The target was an archaeal protein annotated as containing an alanyl-transfer RNA synthetase family domain, and the sequence used may cover only one domain of it. The binding site combined helix surfaces with neighboring strands and loops.

Target sequence: MVTFALTKKLYWEKPYSQDFTAKIVGSDGTRVELDQTLFYPRGGGVSCDTGVLGDMKVEETSKDGDRILHTLESPPNFAVGQSVTGKIDWDRRHRLMRMHTAGHVLSALFYSGAKCLITGNQIDVDRSRMDFSLEVFDRSQIEDFVKEANKLITNDAPVKSYFLDRSEALKIPEMVKLAEAAPPVEAQLRIVEIAGIDRQADGGLHVAHLKEIGRIELLKLENKGKTNRRLYYHVTNA

Starting nanobody (VHH): QVQLQESGGGLVQPGGSLRLSCAASGTISSFNVMGWYRQAPGKERELVASIGLNDFTIYAESVEGRFTISRDNVKNTLYLQMNSLKPEDTAMYYCRDFFSGSWGQGTQVTVSS

Structure prediction before any mutation:
């Protein structure tokens, strides 16, 4: 009999909030569960939030099925049923949002410009990477995609997000361009649309305005064959 | 670098229709993302609709189902078909090219009885 198994995901409702209050609903060793949280758990290639709960550092946020686990630096000094104030590391969170949205803009241009599918990614604070398949490796074409992405960012092209049931989301034609990536498994999918050029199912967090990204800088290109190309990037101020 | 000229605005009664046009000249990006914005008196300019590659479109919630963005790539012309117009749609309407950042001069749409 489950009445309160699911944690309310404040990070989707209020992605620009930096603090929140919550009740402790589970505790096991250094891991705590909350009735609601702003802490984004690691997933979809995107690193998790860190921050504090009360005066205790949250070193990692993760998922175990539908459970969101907050790993503290040491066993908590608070108990199940107690209310606590949480604060996320906002500079980290916002940089991850910038990096993540930047990756989506690039992905859209790769697909639109070269029918190039992304086969993997990692979104981190210092640098991020994208893996892709491209039949003919052309450095100048990839560099041109980065330049075009920065134009959309500079001109603050629109970003929109909303939710659809998984069955509805899979009817969207753009979803088939992810043939090499596993489809999302969530029962309800968050959809992110960018500039009329990209619509993807994505549970991660994004900036509300593309200009918040600043500027994408290409750090490295690796050519490991037709099915194993990789780029590294980061974002800087405009 | 890209020049944009809107036309097709005017005075119309509630429930009426208008079709806006935006002629584009100059070098347009091969990705070609364009859109329509509007600005009512005393308000900020807001996105109405955009269209990208493969004619993928985004609409503002307030106009979805009533407005249709389209384009003719041979004529380099962007269109906004506006149906079921409401007094709230009264605004100066602007065309924008997102890759150059260029704006048109605007065309006035006034919806009043």
């Amino acid at each position: 009999m489950v009445t309160f198994a699911l944690t309310k995901k404040l990070y989707w409702e209020k992605p620009y909030s930096q603090d929140f209050t919550a009740k402790i609903v589970g505790s096991d060793g250094t891991r705590v569960e909350l009735d609601q949280t702003l802490f984004y758990p690691r997933g979809g290639g995107v690193s998790c939030d860190t921050g504090v709960l009360g005066d205790m550092k949250v070193e990692e946020t993760s998922k175990d099925g539908d459970r969101i686990l907050h790993t503290l630096e040491s066993p908590p000094n608070f108990a199940v049923g107690q209310s606590v104030t949480g604060k996320i590391d906002w500079d980290r969170r916002h940089r991850l949002m910038r990096m993540h949205t930047a990756g989506h803009v690039l992905s859209a241009l790769f697909y639109s410009g070269a029918k190039c599918l992304i086969t993997g990614n990692q979104i981190d604070v210092d640098r991020s990477r994208m893996d892709f398949s491209l039949e003919v490796f052309d450095r100048s074409q990839i560099e041109d995609f980065v330049k075009e992405a920065n134009k959309l960012i500079t001109n603050d092209a629109p970003v929109k997000s909303y939710f659809l049931d998984r069955s509805e989301a899979l009817k969207i034609p753009e979803m088939v361009k992810l043939a090499e990536a596993a489809p999302p498994v969530e029962a309800q999918l968050r959809i992110v649309e960018i500039a009329g050029i990209d619509r993807q199912a994505d549970g991660g967090l994004h900036v509300a305005h593309l200009k918040e990204i600043g500027r994408i800088e290409l750090l490295k290109l690796e050519n490991k064959g037709k099915t194993n190309r990789r780029l590294y990037y980061h974002v800087t101020n405009a | 670098q890209v020049q944009l000229q809107e036309s097709g605005g005017g005075l119309v009664q509630p429930g009426g229709s208008l079709r806006l046009s935006c002629a584009a000249s100059g070098t347009i990006s091969s990705f070609n993302v364009m859109g329509w914005y509007r600005q009512a008196p005393g308000k900020e300019r807001e996105l109405v609709a955009s269209i990208g590659l493969n004619d993928f479109t985004i609409y503002a919630e307030s106009v979805e189902g009533r407005f249709t963005i389209s384009r003719d790539n041979v004529k380099n012309t962007l269109y906004l078909q506006m149906n079921s117009l409401k007094p709230e749609d009264t605004a100066m309407y602007y065309c924008r090219d997102f890759f150059s950042g260029s704006w048109g001069q605007g065309t006035q749409v006034t919806v009043s009885s």

Numbering runs sequentially along each chain and follows no antibody scheme. All structures and outcomes here were computed, and none was confirmed by experiment.

In the starting model, the nanobody's CDR1 loop reached the target's helices around L109 and E148, CDR2 lay along target residues A195 to R199, and CDR3 met the stretch from E148 to P158. Each mutant was made from the best design so far, the incumbent, and compared with it.

The first substitution, V33A, shortened a CDR1 valine that rested against the target's A195. One would expect this mutant to bind more tightly than the starting design, and it became the incumbent. A33 had no steady target contact, but the binder's F99 gained one with target L109. The smaller side chain may have let the loops settle differently.

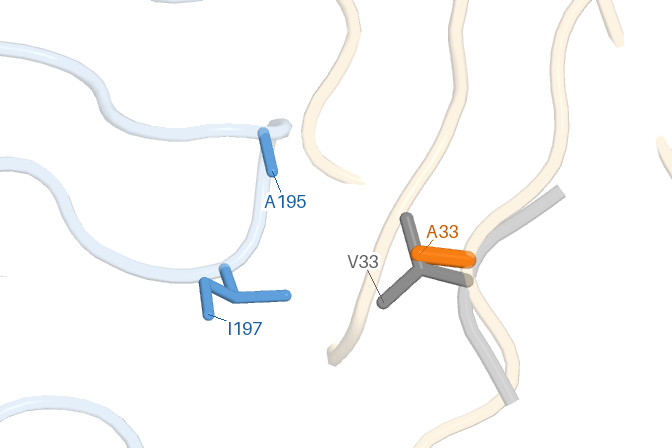
V33A near target A195 and I197, with the old side chain in gray, the new one in orange and target residues in blue. Only one of the repeated predictions is pictured each time, with dashes for its possible hydrogen bonds; the text goes by what most predictions agree on, which may be fewer bonds.

S50W put tryptophan in place of a CDR2 serine that had no consistent contact with the target. The predicted effect on binding was strongly detrimental. The mutant could not be placed reliably on the target, perhaps because there was no room for so large a ring.

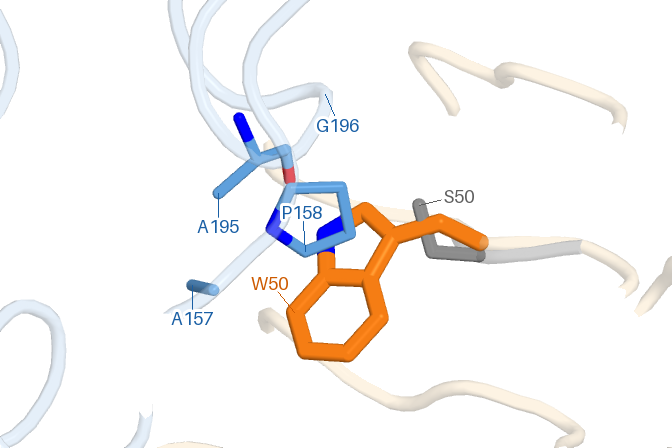
S50W laid onto the earlier design's pose, beside target A157, P158, A195 and G196.

R96P replaced a CDR3 arginine that lay against the target's N155 and hydrogen-bonded to its backbone. The mutant was a much weaker predicted hit than the incumbent, with no convincing bound arrangement. Proline cannot donate that hydrogen bond, and its ring may also have distorted the base of the loop.

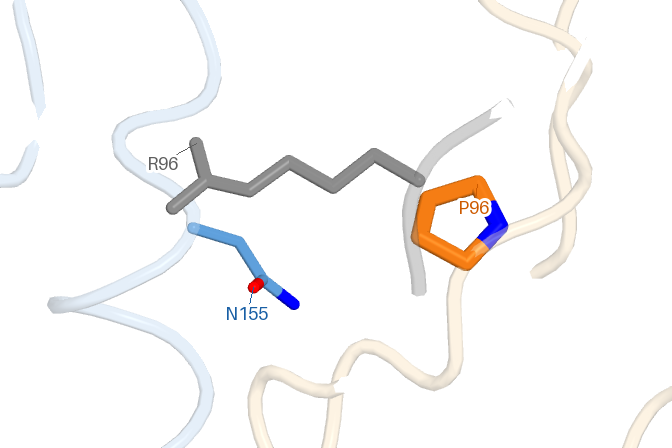
R96P beside target N155.

F99E introduced a carboxylate where a CDR3 phenylalanine touched target L109, E148 and L152. This variant would be expected to bind far more weakly than the incumbent. No dependable complex emerged, and a negative charge was probably ill suited to a patch of leucines edged by a glutamate.

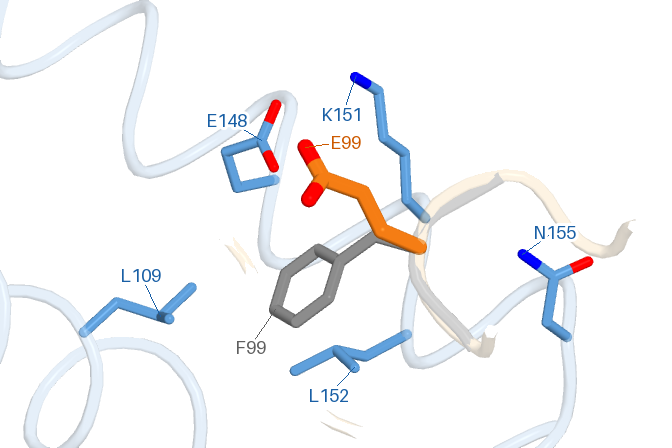
F99E overlaid on the earlier pose, with target L109, E148, K151, L152 and N155.

F99L exchanged the same ring, with the same neighbors, for leucine. The computed effect on binding was strongly unfavorable. L99 kept only target L152 of those partners and made a backbone hydrogen bond to N155. The binder's L53 gained contacts with target L109 and S112, and its N54 with S112, but these apparently could not make up for the broad aromatic surface.

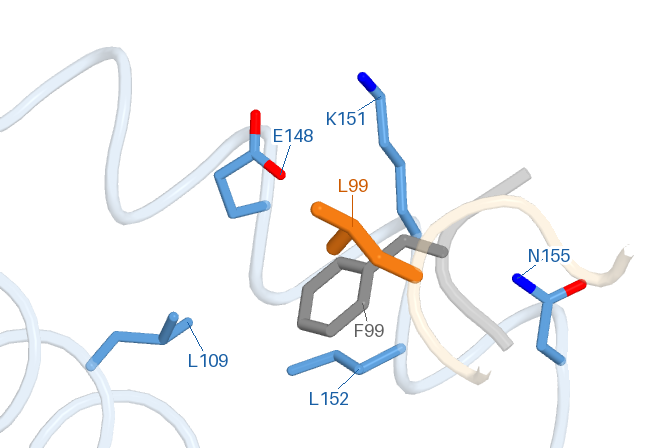
F99L among target L109, E148, K151, L152 and N155.

G52L added a side chain to a CDR2 glycine that only grazed the target's G196. The result was a far weaker hit in the prediction, and its position on the target was uncertain. Glycine allows backbones to approach closely, which leucine may have prevented.

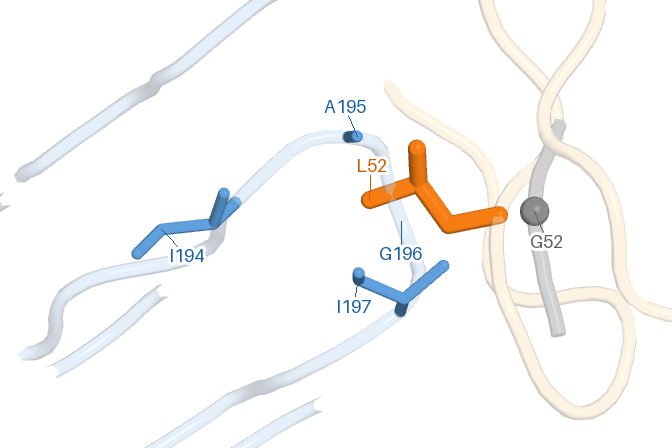
G52L superimposed on the earlier pose, next to target I194 through I197.

S100N lengthened a CDR3 serine that sat just within reach of the target's N155. One would expect much weaker binding than with the incumbent. The model found no reliable placement, and the serine's marginal contact did not explain so large a loss.

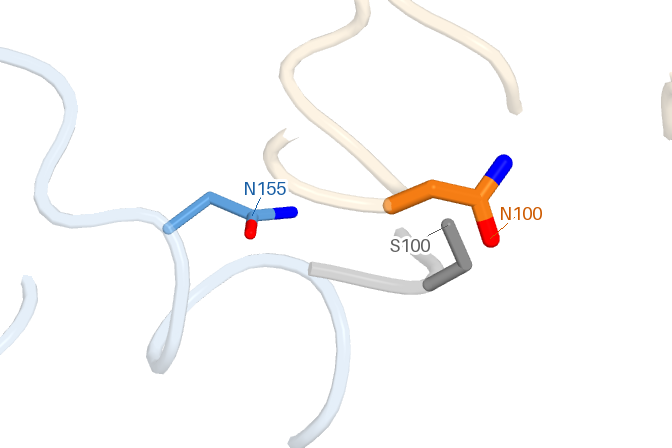
S100N near target N155.

G52M placed a flexible, unbranched methionine at the glycine that brushed target G196. Its modelled effect was severely detrimental, with no well-defined complex. Since leucine and methionine fared alike, the likely problem was bulk itself, or the loss of a backbone shape that glycine adopts easily.

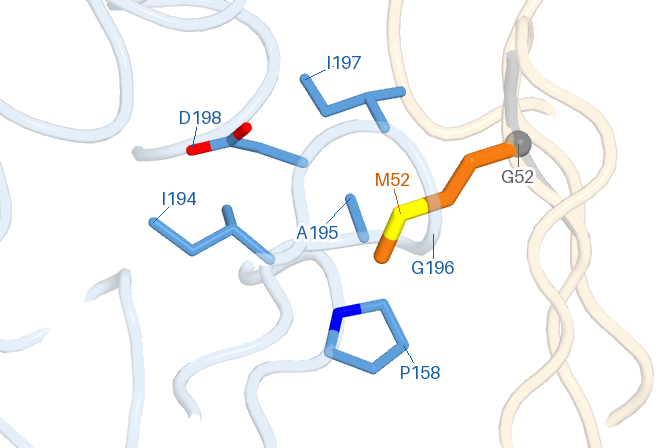
G52M laid onto the earlier pose, with target P158 and I194 through D198.

L53Q changed a CDR2 leucine that leaned on target S112 and I197 and shared a backbone-to-backbone hydrogen bond with G196. This mutant was predicted to be a much weaker hit than the incumbent. Its binding geometry was unresolved, plausibly because a polar amide is costly to bury beside an isoleucine.

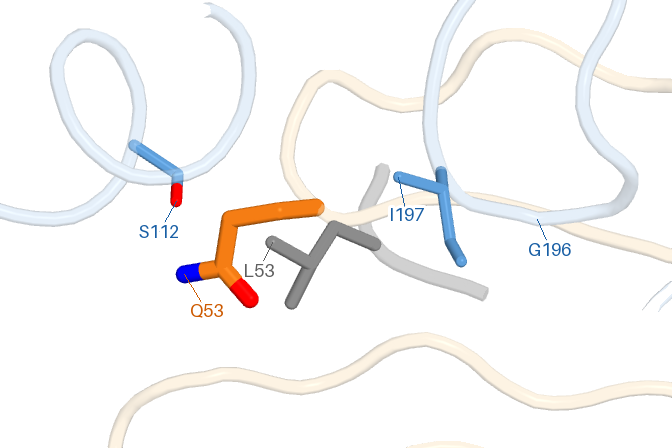
L53Q with target S112, G196 and I197.

F56L swapped in leucine for a CDR2 phenylalanine lying against target D198 and R199. The variant would be expected to bind more tightly, and V33A/F56L became the incumbent. L56 kept the same partners, while the binder's S50 came into contact with target A195. A smaller hydrophobic side chain may have let CDR2 sit more snugly along the strand.

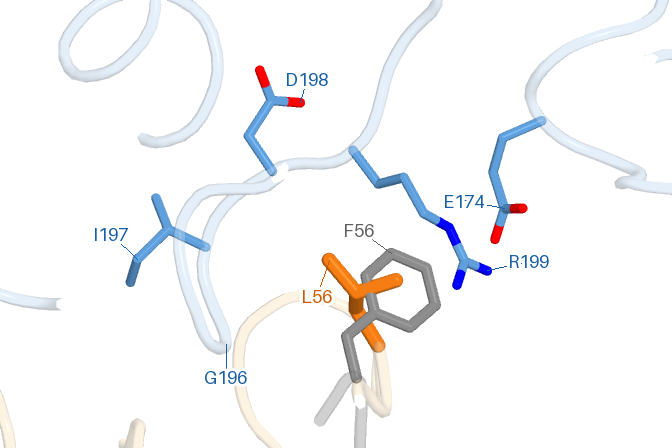
F56L beside target E174 and G196 through R199.

F99L was then made in this new background, where the phenylalanine touched target L109, E148 and L152 and its backbone hydrogen-bonded to N155. The predicted effect was again strongly detrimental. L99 kept the hydrogen bond and met E148, K151 and L152, but missed L109, and the binder's F98 lost target A195. Poor results in both backgrounds suggested that leucine filled this space between helices less well than the ring.

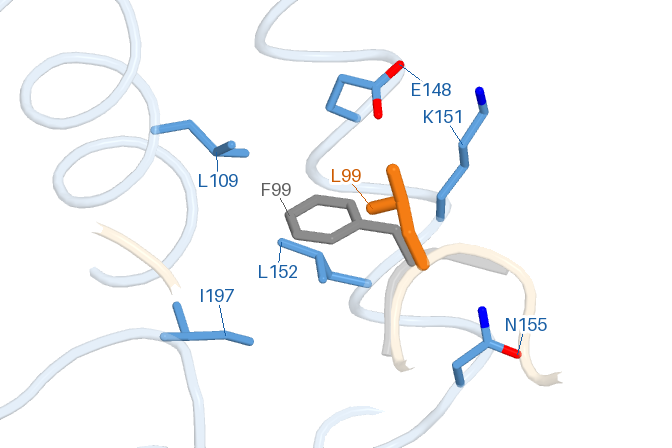
F99L with target L109, E148, K151, L152, N155 and I197.

L53M altered the CDR2 leucine, which by now nestled against target A108, L109, S112 and I197 while keeping its backbone bond to G196. The mutant was a comparable predicted hit, so the incumbent stayed. M53 touched only S112. The binder's S29 lost its hydrogen bond to target E148, and its S50 lost hold of A195 and G196. Gains elsewhere may have offset this, as binder L56 reached target G196 and binder F98 reached A157 and P158.

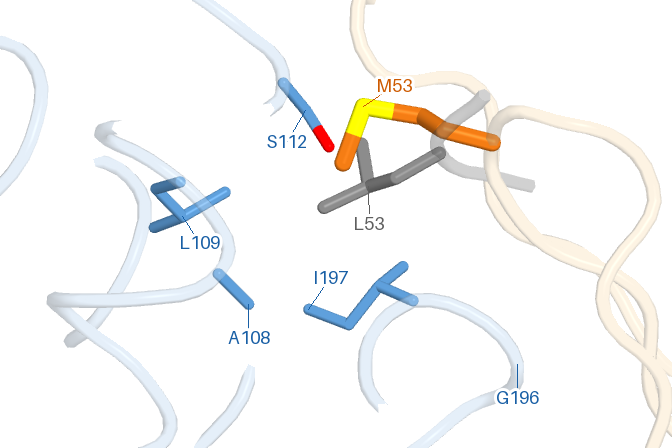
L53M among target A108, L109, S112, G196 and I197.

F31M replaced a CDR1 phenylalanine seated among target L109, S112, G113, F145 and E148. One would expect this mutant to bind far more weakly than the incumbent. M31 made no lasting target contact, and the links from binder S29 to target E148 and from binder S50 to target A195 disappeared. A flexible chain was probably a poor stand-in for a flat, rigid ring between these helices.

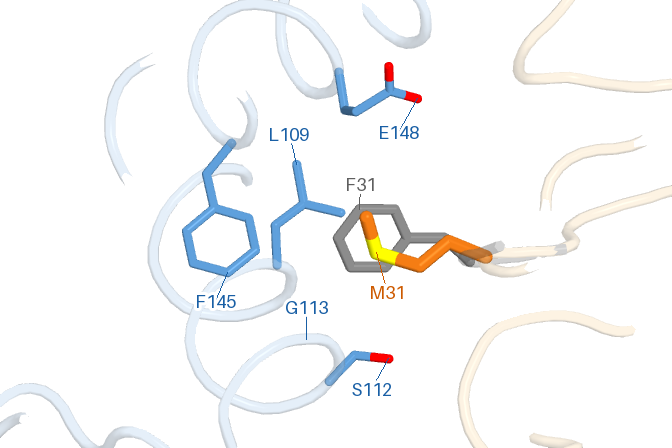
F31M with target L109, S112, G113, F145 and E148.

R96N put a short, neutral amide in place of the arginine that touched target N155 and bonded to its backbone. The computed effect on binding was detrimental. N96 had no steady target partner, and the binder's F98 lost target A195. Asparagine can donate hydrogen bonds, but it probably lacked the reach.

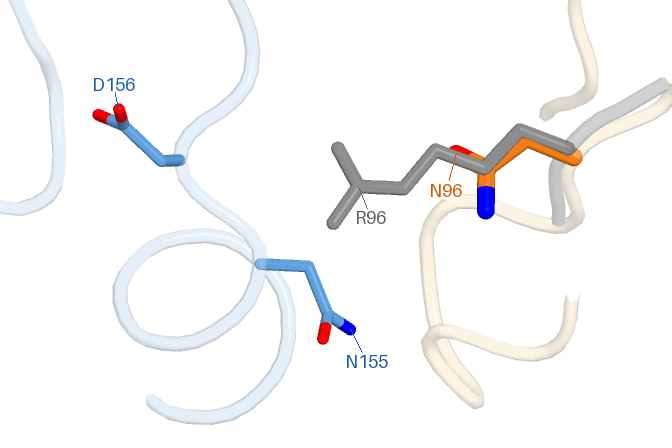
R96N near target N155 and D156.

Y59D turned a CDR2 tyrosine at the fringe of the target's K160 into aspartate. The prediction made it a comparable hit, and the incumbent was retained. D59 also only skimmed K160, so the opposite charges apparently formed no useful salt bridge.

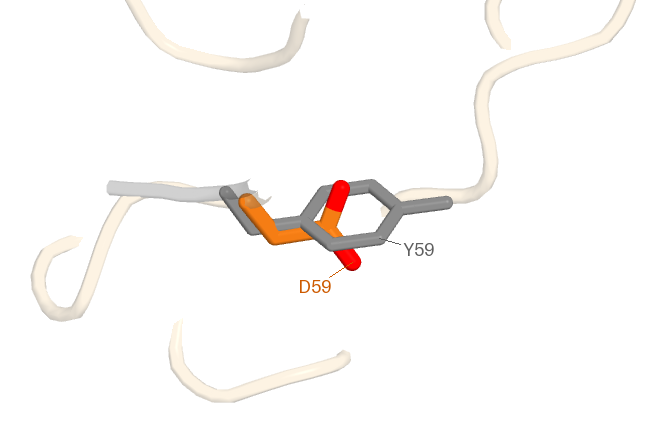
Y59D, with no target residue close enough to be drawn.

A33V restored the original CDR1 valine where alanine lightly brushed target G196 and I197. The mutant would be expected to bind more tightly, and it became the incumbent. V33 pressed against target G196, binder F98 moved from target A195 to A157, binder F99 traded target L109 for K151, and binder S29 lost its bond to E148. Alanine had been favored alongside F56 and valine alongside L56, so the preferred size may depend on how CDR2 sits, although variation between predictions could also have contributed.

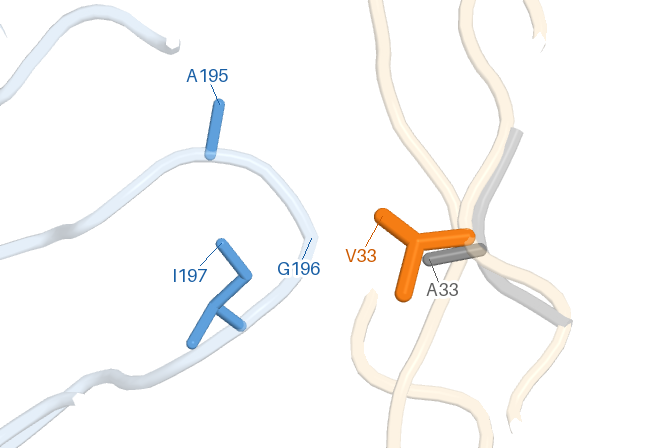
A33V beside target A195, G196 and I197.

That mutant was the best design overall. With position 33 back to valine, it differed from the start only by F56L, yet it was predicted to bind far better, and its interface was modelled with confidence.

Final sequence: QVQLQESGGGLVQPGGSLRLSCAASGTISSFNVMGWYRQAPGKERELVASIGLNDLTIYAESVEGRFTISRDNVKNTLYLQMNSLKPEDTAMYYCRDFFSGSWGQGTQVTVSS

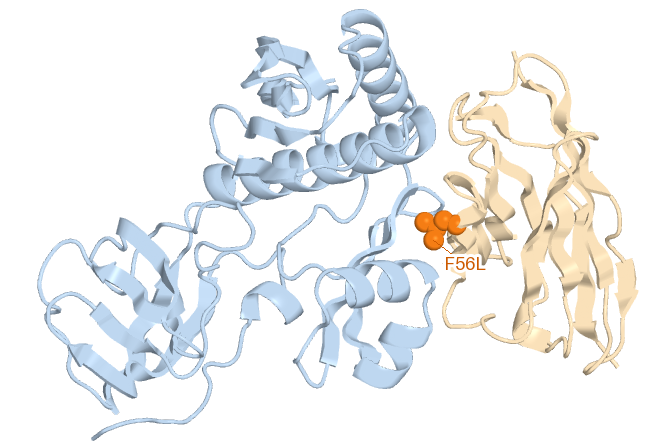
The final complex, with the target in pale blue, the binder in pale orange and the side chain changed by F56L as orange spheres.

For this target, the predictions favored aromatic rings against the helices: binder F31 among target L109, S112, G113, F145 and E148, and binder F99 against E148, K151 and L152. They also favored a long hydrogen-bond donor at binder position 96, where arginine reached the backbone of target N155 and D156.

Along the target's A195 to R199 stretch, the preference was for a compact CDR2, with small residues at 50 and 52, a nonpolar leucine or methionine at 53, and leucine over phenylalanine at 56. Binder position 33 suited valine once L56 was present, while 59 accepted tyrosine or aspartate. The changes to avoid, by these predictions, were added bulk at 50 or 52, glutamine at 53, asparagine at 100, proline or asparagine at 96, and loss of the ring at 31 or 99.